# Mutating a minibinder against a Rhodospirillales PAS fold-4 domain-containing protein

Target, a PAS fold-4 domain-containing protein from Rhodospirillales: MSPEATRFAQACLALRNEGLLRKAAFRAENLPVDLLPNVAILDWAPPENLRVRLAGTALCTSYGRDITGLDVLDLPSGLPPEHNRDALMQALRTPDLTAHLVSFQHGGMTVAYERLAHPLVDTEGTARWLAVWVKLRPGLTRTVFMGLVGED

Starting minibinder: MRPPRDGEVEISEYEGDDGEYPYGITFYLPGNNERIYELYDDMLEVMERNPRRGRRSLRRALRRLYRRYLR

Co-folded model of the target and the binder:
């Protein structure tokens, strides 16, 4: 894993109590500050969907807009929308860390990114949010999540 | 050091319009086997090695790599 992905994974595991990561423990002051621009929290939208609760500035830049409140079915991801939703729902149901490597073609070039995910639980231990960290691999910088060809 | 267990790594592929849809690999972490992290790094390198590689060629390379880690 990239150094940043490793630090996100370690931070999630360090914040767990008895194998659970509480929403209240997943706070900006408890995370390495350099990771925050690439962090998002997704709300569980029952029964089988997710919506962006908050998103770091680098993620919003990658989309060319503030993505807060958007349904994950409306977020470009390089995956078919329903497959992306299902992968994130599977991560929500996994009581541990999940990593995704995604590779897709855009503008005749392969784009790759890393995505780490961990469920966040409420006071009753029910997973109701998904913490994610997403970053494009070094060497390609594009506004890929809008499906646009852009500078950088 | 042990091979990855069943269910620790899932390779997903799907048919998309005009062949532009992605290849996805899911790793269930933190798995207590260092080979999972080595496999992650090797698969990422395979994905990036040839940006114009066709999807069938990528699938073959990733599947071959995964089998090596099962031995």
């Amino acid at each position: 894993m990239s150094p940043e992905a490793t630090r996100f994974a370690q931070a999630c595991l360090a914040l767990r109590n008895e194998g659970l990561l509480r929403k209240a423990a997943f706070r900006a002051e408890n995370l390495p500050v350099d990771l925050l621009p690439n962090v998002a929290i997704l709300d569980w939208a029952p029964p089988e969907n997710l919506r962006v609760r908050l998103a770091g500035t680098a993620l919003c830049t990658s989309y060319g807009r503030d993505i807060t409140g958007l349904d994950v079915l409306d977020l470009p991801s390089g995956l078919p929308p329903e497959h992306n939703r299902d992968a994130l729902m599977q991560a929500l149901r996994t009581p541990d860390l999940t990593a995704h490597l995604v590779s897709f073609q855009h503008g005749g070039m392969t784009v790759a990114y890393e995505r780490l995910a961990h469920p966040l639980v409420d006071t009753e231990g029910t997973a109701r949010w998904l913490a994610v960290w997403v970053k494009l691999r070094p060497g390609l910088t594009r506004t890929v999540f809008m499906g646009l060809v852009g500078e950088d | 050091m042990r091979p990855p267990r069943d269910g620790e790594v899932e390779i997903s592929e799907y048919e998309g319009d005009d062949g532009e849809y992605p290849y996805g690999i899911t790793f269930y972490l933190p798995g207590n086997n260092e080979r999972i992290y080595e496999l992650y790094d090797d698969m990422l390198e395979v994905m990036e090695r040839n940006p114009r590689r066709g999807r069938r060629s990528l699938r073959r390379a990733l599947r071959r790599l995964y089998r090596r880690y099962l031995r």

All structures and binding changes described here are predictions from a computational model, not experimental observations.

## T26A/L44M

What happens when the binder takes T26A in its second strand and L44M in its first helix?

Prediction: The variant is much less likely to bind, by the model. In the starting design, Thr26 rests against the target's His100, and Leu44 against the target's Leu101, Glu114 and Arg137. Alanine offers less surface and methionine is more flexible than leucine, so either could loosen the fit. The variant has no reliable placement on the target, and the starting design remains the running best.

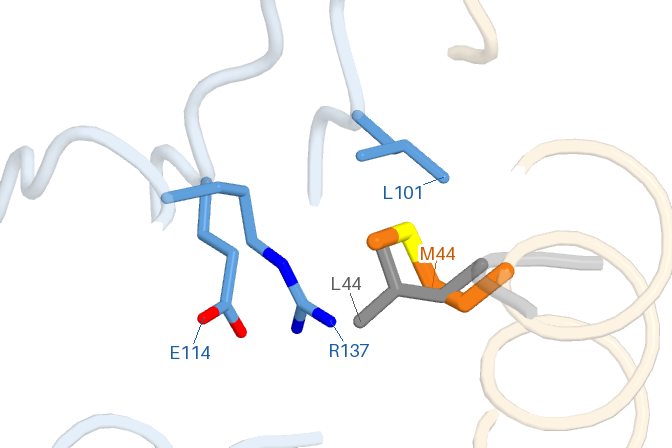
L44M beside target Leu101, Glu114 and Arg137, with the old side chain gray, the new one orange and target residues blue. The close-ups each come from a single predicted structure, whose polar contacts are dashed; the text follows the consensus of the predictions, so the two can differ.

## Y23N

How does Y23N, in the second strand, affect binding?

Prediction: It is predicted to be harmful. Binder Tyr23 forms a backbone hydrogen bond with target Ser103. Asparagine could in principle do the same, yet the model no longer settles on a binding arrangement. Aromatic residues suit strands better than asparagine does, so the ring may help hold this backbone in shape.

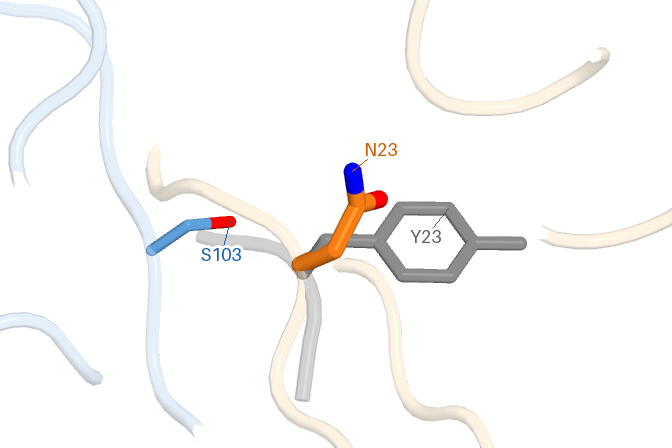
Y23N beside target Ser103.

## Y23E/L58M

What comes of combining Y23E with L58M in the second helix?

Prediction: This is expected to be a far weaker binder, and its position on the target is uncertain. Glutamate puts a charge in place of the ring where the binder pairs with target Ser103, which Leu58 only grazes. The result fits a preference for an aromatic residue at 23, though L58M may contribute.

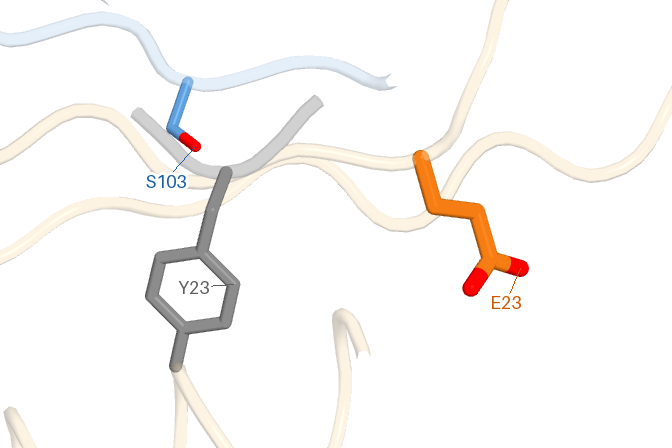
Y23E near target Ser103, with the variant laid onto the earlier design's pose.

## L44F

How does the first helix respond to L44F?

Prediction: The variant is predicted to bind more weakly. Binder Leu44 fits against target Leu101, Glu114 and Arg137, whereas the phenylalanine variant finds no dependable fit. The rigid ring is also hydrophobic, but may be too bulky for this space.

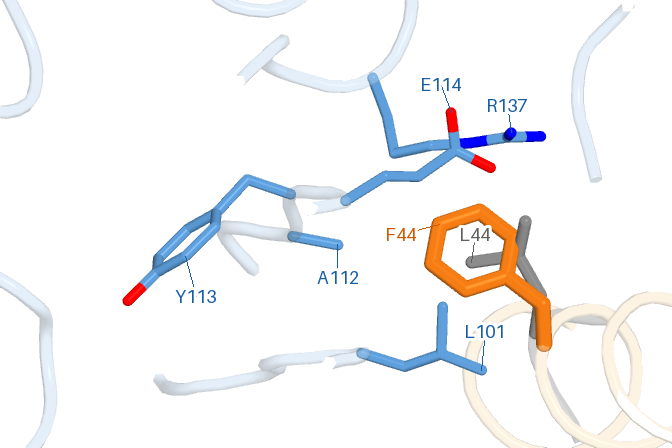
L44F among target Leu101, Ala112, Tyr113, Glu114 and Arg137.

## M47G/P51E

What do M47G, in the first helix, and P51E, in the following loop, do together?

Prediction: They are predicted to be very harmful. Binder Met47 lies against target Leu101 and Ser103, while the backbone of Pro51 hydrogen-bonds to target Thr110. Glycine removes a hydrophobic side chain and glutamate frees a constrained loop. Either might explain why the model cannot place the variant with confidence.

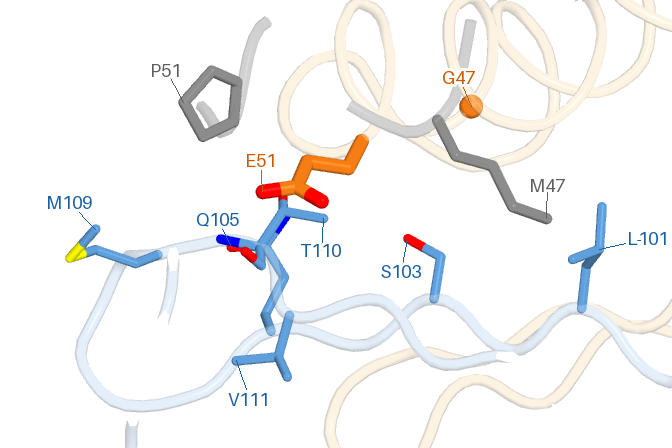
M47G/P51E near target Leu101, Ser103 and Thr110, with the variant laid onto the earlier design's pose.

## P22G/F27M

What is the effect of P22G, just before the second strand, with F27M inside it?

Prediction: The pair is predicted to be harmless, leaving binding about the same. Binder Pro22 leans on target Phe104, which Gly22 only brushes. Met27 keeps the backbone bond to target Ala99 but loses the ring's contacts with Ala99 and Leu101. Gains elsewhere may compensate: binder Glu20 and Tyr21 engage target Gln105, and Met47 reaches target Val102. Neither mutation is kept.

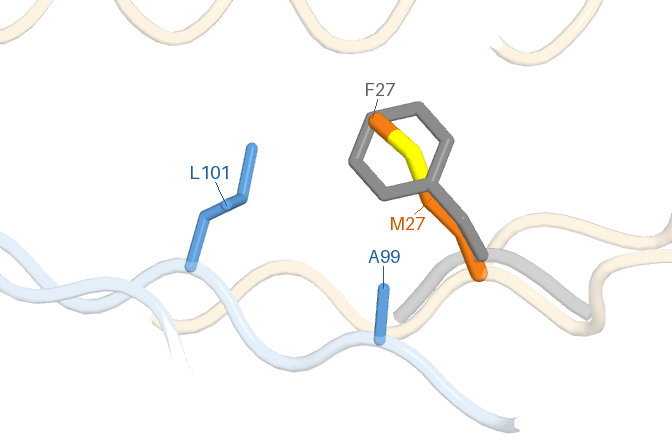
F27M beside target Ala99 and Leu101.

## Y23Q/Y28Q

How does the second strand fare with Y23Q/Y28Q?

Prediction: The variant is predicted to bind worse, with no trustworthy bound structure. Binder Tyr23 pairs with target Ser103, and Tyr28 lies against target Thr98. Flexible, polar glutamines replace both flat rings, which may cost strand stability or contact surface. Their separate effects are unknown.

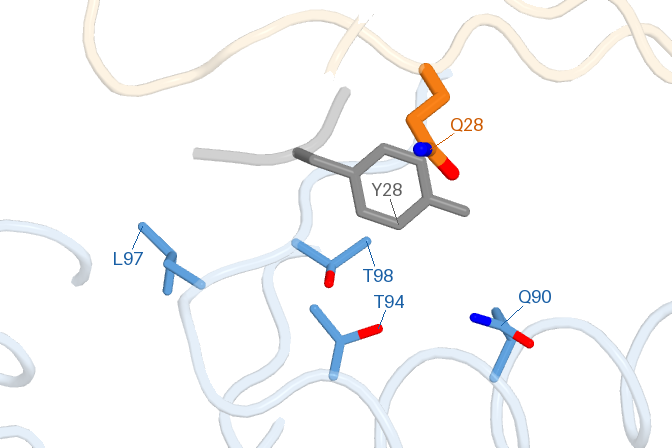
Y28Q near target Gln90, Thr94, Leu97 and Thr98, with the variant laid onto the earlier design's pose.

## P30A/L44F

What follows when the loop mutation P30A accompanies L44F?

Prediction: Binding becomes much less likely, by the model, and the arrangement of the complex is unresolved. Phenylalanine again replaces the leucine that meets target Leu101, Glu114 and Arg137. The setback exceeds that of L44F alone, suggesting an added cost from P30A. Since binder Pro30 hardly reaches target Asp96, its value may lie in shaping the loop.

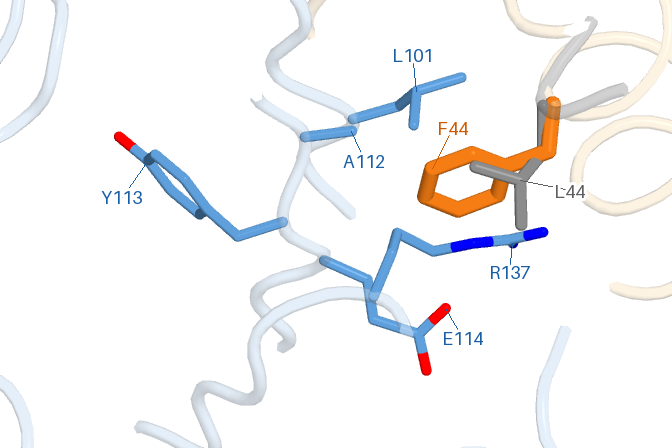
L44F in this variant, among target Leu101, Ala112, Tyr113, Glu114 and Arg137.

## Y37E/M47I

What does Y37E/M47I, within the first helix, do to binding?

Prediction: The variant is predicted to bind far more weakly and cannot be reliably positioned. Binder Tyr37 covers target Met1, a hydrophobic partner less suited to glutamate. Isoleucine branches close to the backbone and may not reproduce Met47's fit against target Leu101 and Ser103. Either mutation could be responsible.

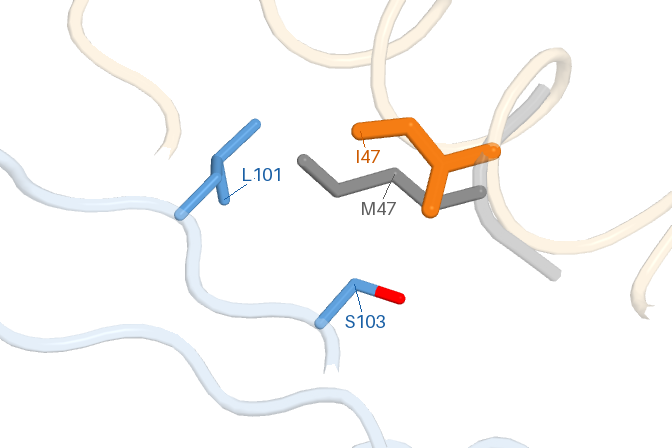
M47I near target Leu101 and Ser103, with the variant laid onto the earlier design's pose.

## Y23F/G24L

How do the neighboring strand mutations Y23F/G24L affect the design?

Prediction: The variant is predicted to bind much more tightly. Binder Phe23 keeps both an aromatic ring and the backbone bond to target Ser103. Gly24 only skims target Leu101, but Leu24 settles against target Leu79 and His100, and binder Arg52 gains contact with target Met109. Burying leucine where there was no side chain is a plausible cause, though neither mutation is tested alone. This becomes the running best.

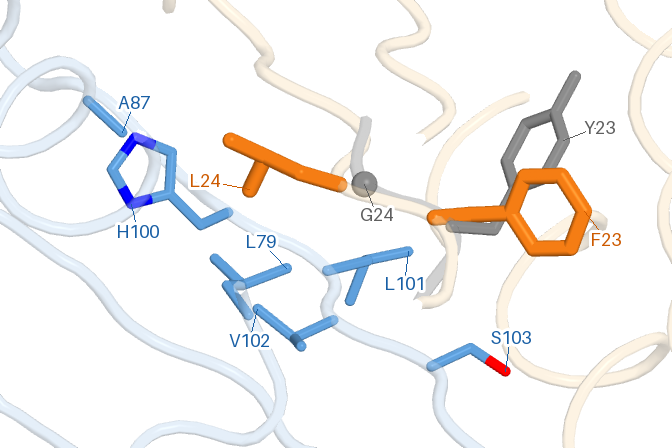
Y23F/G24L with target residues including Leu79, His100, Leu101 and Ser103.

## D41L

What does D41L change in the first helix?

Prediction: It is predicted to be strongly harmful relative to the running best. Binder Asp41 hydrogen-bonds to the backbone of target Met1. Leucine still touches Met1, but its side chain cannot make that bond, and nonpolar contact appears to be a poor substitute.

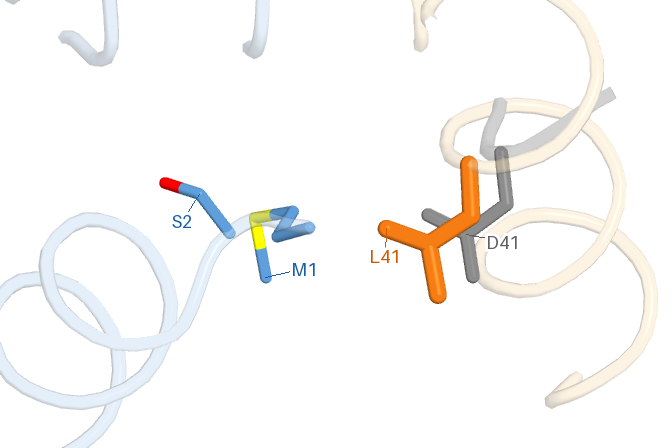
D41L beside target Met1 and Ser2.

## I25V

How does I25V, in the second strand, compare with the running best?

Prediction: It is expected to give a stronger binder. Both isoleucine and valine are branched residues suited to strands, and both make the backbone bond to target Leu101. The contacts do not explain the gain. I25V joins Y23F/G24L in the running best.

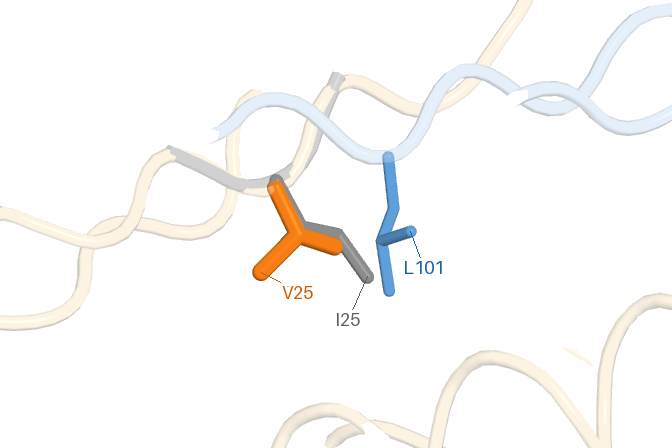
I25V beside target Leu101.

## L24P

What happens to the second strand with L24P?

Prediction: The variant is predicted to bind far worse. Binder Pro24 still touches target Leu79 but trades His100 for His83, and binder Leu29 loses contact with target Met1. Proline has a shorter reach than leucine and no backbone NH, so it probably both fills the site less well and distorts the strand.

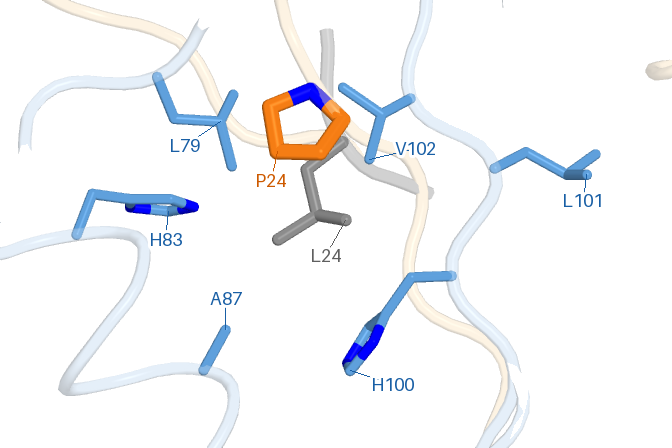
L24P with target residues including Leu79, His83 and His100.

## N50Q

What is the effect of N50Q, in the loop after the first helix?

Prediction: It is predicted to be helpful. Binder Asn50 has no persistent target contact, and the longer glutamine only brushes target Thr110. Elsewhere, Tyr21's backbone gains a hydrogen bond to target Gln105, and Met47 meets target Val102 while leaving Ala112. Phe27's ring loses target Ala99, and Leu29 loses target Met1. The benefit may therefore be indirect, through a small shift in fit. N50Q is carried into the running best.

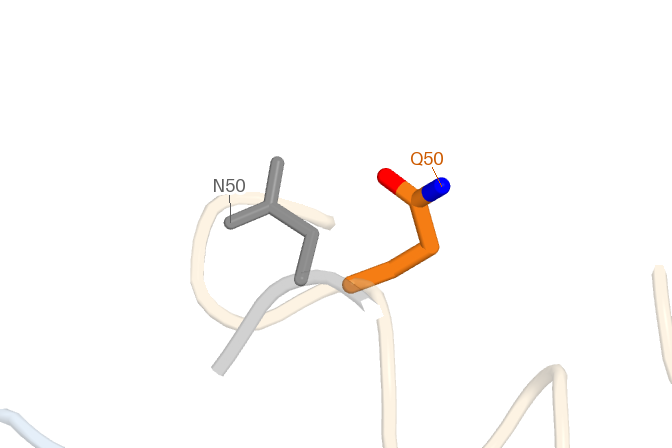
N50Q, with no target residue close enough to be drawn.

## Y37S/P51S

How does the binder fare with serines in its first helix and the next loop, Y37S/P51S?

Prediction: It is expected to be a much weaker binder. Tyr37 rests on target Met1 and Pro51 on target Thr110, but neither small, polar serine holds a lasting contact. Binder Tyr21 also loses its hold on target Gln105. This variant alone cannot apportion the cost.

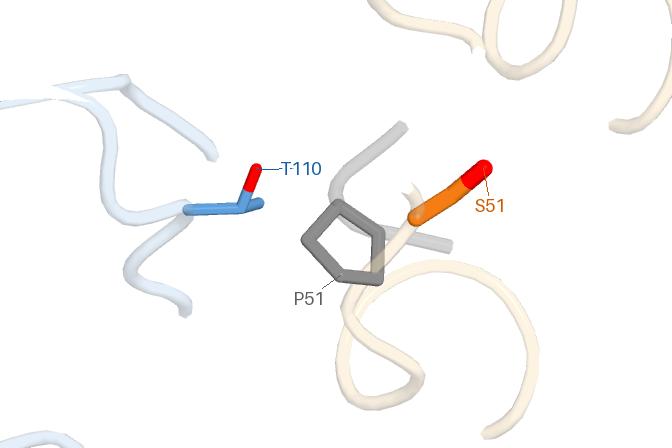
P51S beside target Thr110.

## P51S

What does P51S do by itself?

Prediction: It is predicted to be very harmful, so the previous loss need not depend on Y37S. Binder Ser51 makes backbone hydrogen bonds with target Thr110, and Phe27 and Tyr28 gain contacts. However, Tyr21 loses target Gln105 and Met47 loses target Val102. Proline's ring and rigidity seem to matter more than those bonds, consistent with every replacement tried here.

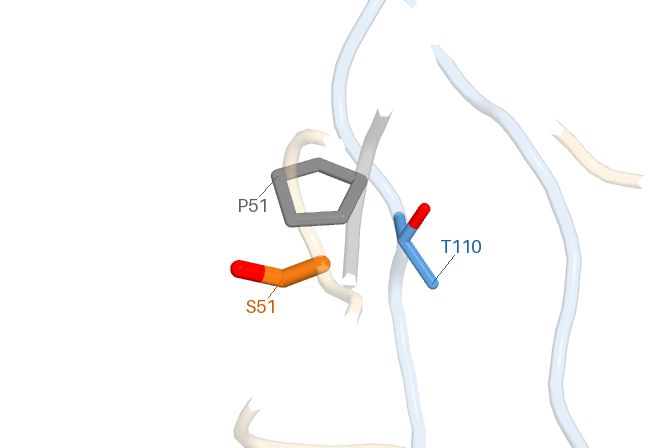
P51S as a single mutation beside target Thr110.

## P22A/N32I

What results from P22A/N32I, in the loops flanking the second strand?

Prediction: The variant is less likely to bind, by the model. Binder Pro22 touches target Leu79 and Phe104, while alanine retains only Phe104. Asn32 has no regular partner, and Ile32 just grazes target Leu13, perhaps leaving hydrophobic surface exposed. Tyr21's bond to target Gln105 becomes backbone-to-backbone, and Phe27 and Tyr28 add contacts. Since P22G/F27M was tolerated earlier, losing proline is not clearly the cause.

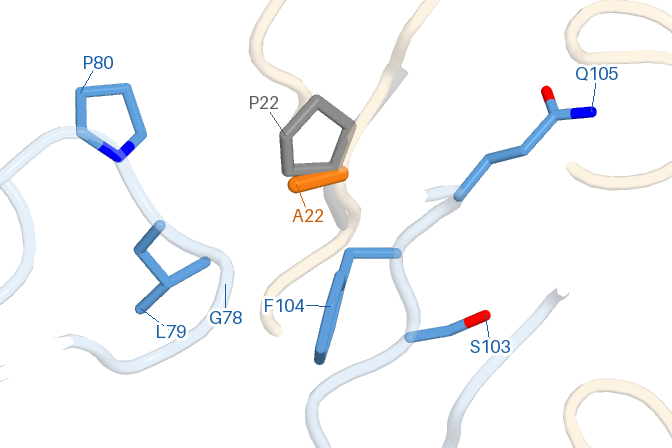
P22A with target residues including Leu79, Pro80 and Phe104.

## Y14I/G31E

How do the loop mutations Y14I/G31E affect binding?

Prediction: The variant is predicted to bind much more weakly. Binder Tyr14 spans target Leu79, Pro80 and His83, and the smaller isoleucine misses Leu79. Gly31 has no steady partner, while Glu31 sets a charged side chain against the target's hydrophobic Leu13. Pro51 gains backbone bonds to target Thr110, but Tyr21's bond to target Gln105 and Met47's contact with Val102 disappear. Either lost aromatic coverage or an altered loop could account for the result.

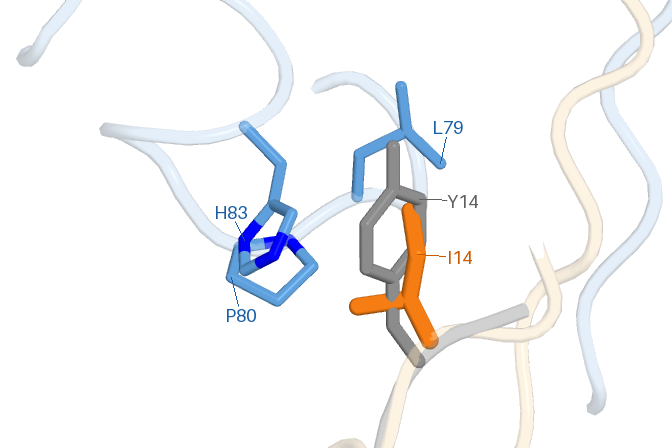
Y14I beside target Leu79, Pro80 and His83.

## The overall best design

The best design carries Y23F/G24L/I25V/N50Q. It is predicted to bind much more tightly than the starting design, with a confidently modelled interface.

Final sequence: MRPPRDGEVEISEYEGDDGEYPFLVTFYLPGNNERIYELYDDMLEVMERQPRRGRRSLRRALRRLYRRYLR

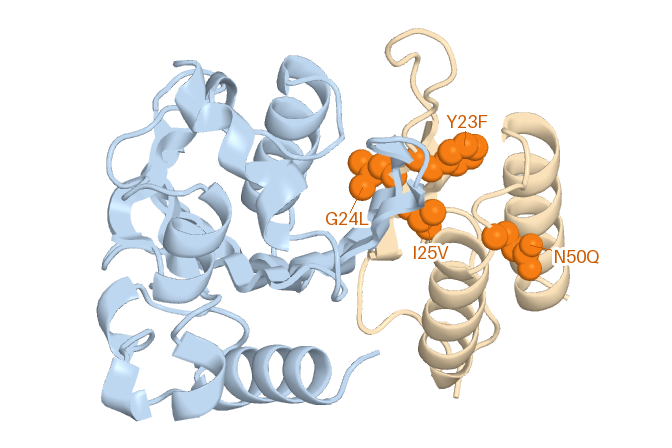
The final complex, with the target pale blue, the binder pale orange and side chains that differ from the start as orange spheres.

## What this target wants from a binder

The predictions favor a binder strand that pairs with the target's, with residues 23, 25, 27 and 29 making backbone bonds to target Ser103, Leu101, Ala99 and Leu97. Along it, they favor an aromatic residue at 23, leucine at 24 against target Leu79 and His100, and valine over isoleucine at 25.

In the binder's first helix, they favor Asp41 bonding to the backbone of target Met1, and leucine at 44 against target Leu101 and Glu114. Tyr40 also hydrogen-bonds to Glu114, and Glu48 forms a salt bridge with target Arg137, though neither is varied. In the next loop, Gln50 and a rigid Pro51 beside target Thr110 are preferred. Tyr14, Tyr37 and Met47 supply broad or hydrophobic contacts that look worth keeping, but are changed only alongside other residues.

The predictions argue against polar replacements for the ring at 23, proline at 24, leucine at 41, phenylalanine at 44 and serine at 51.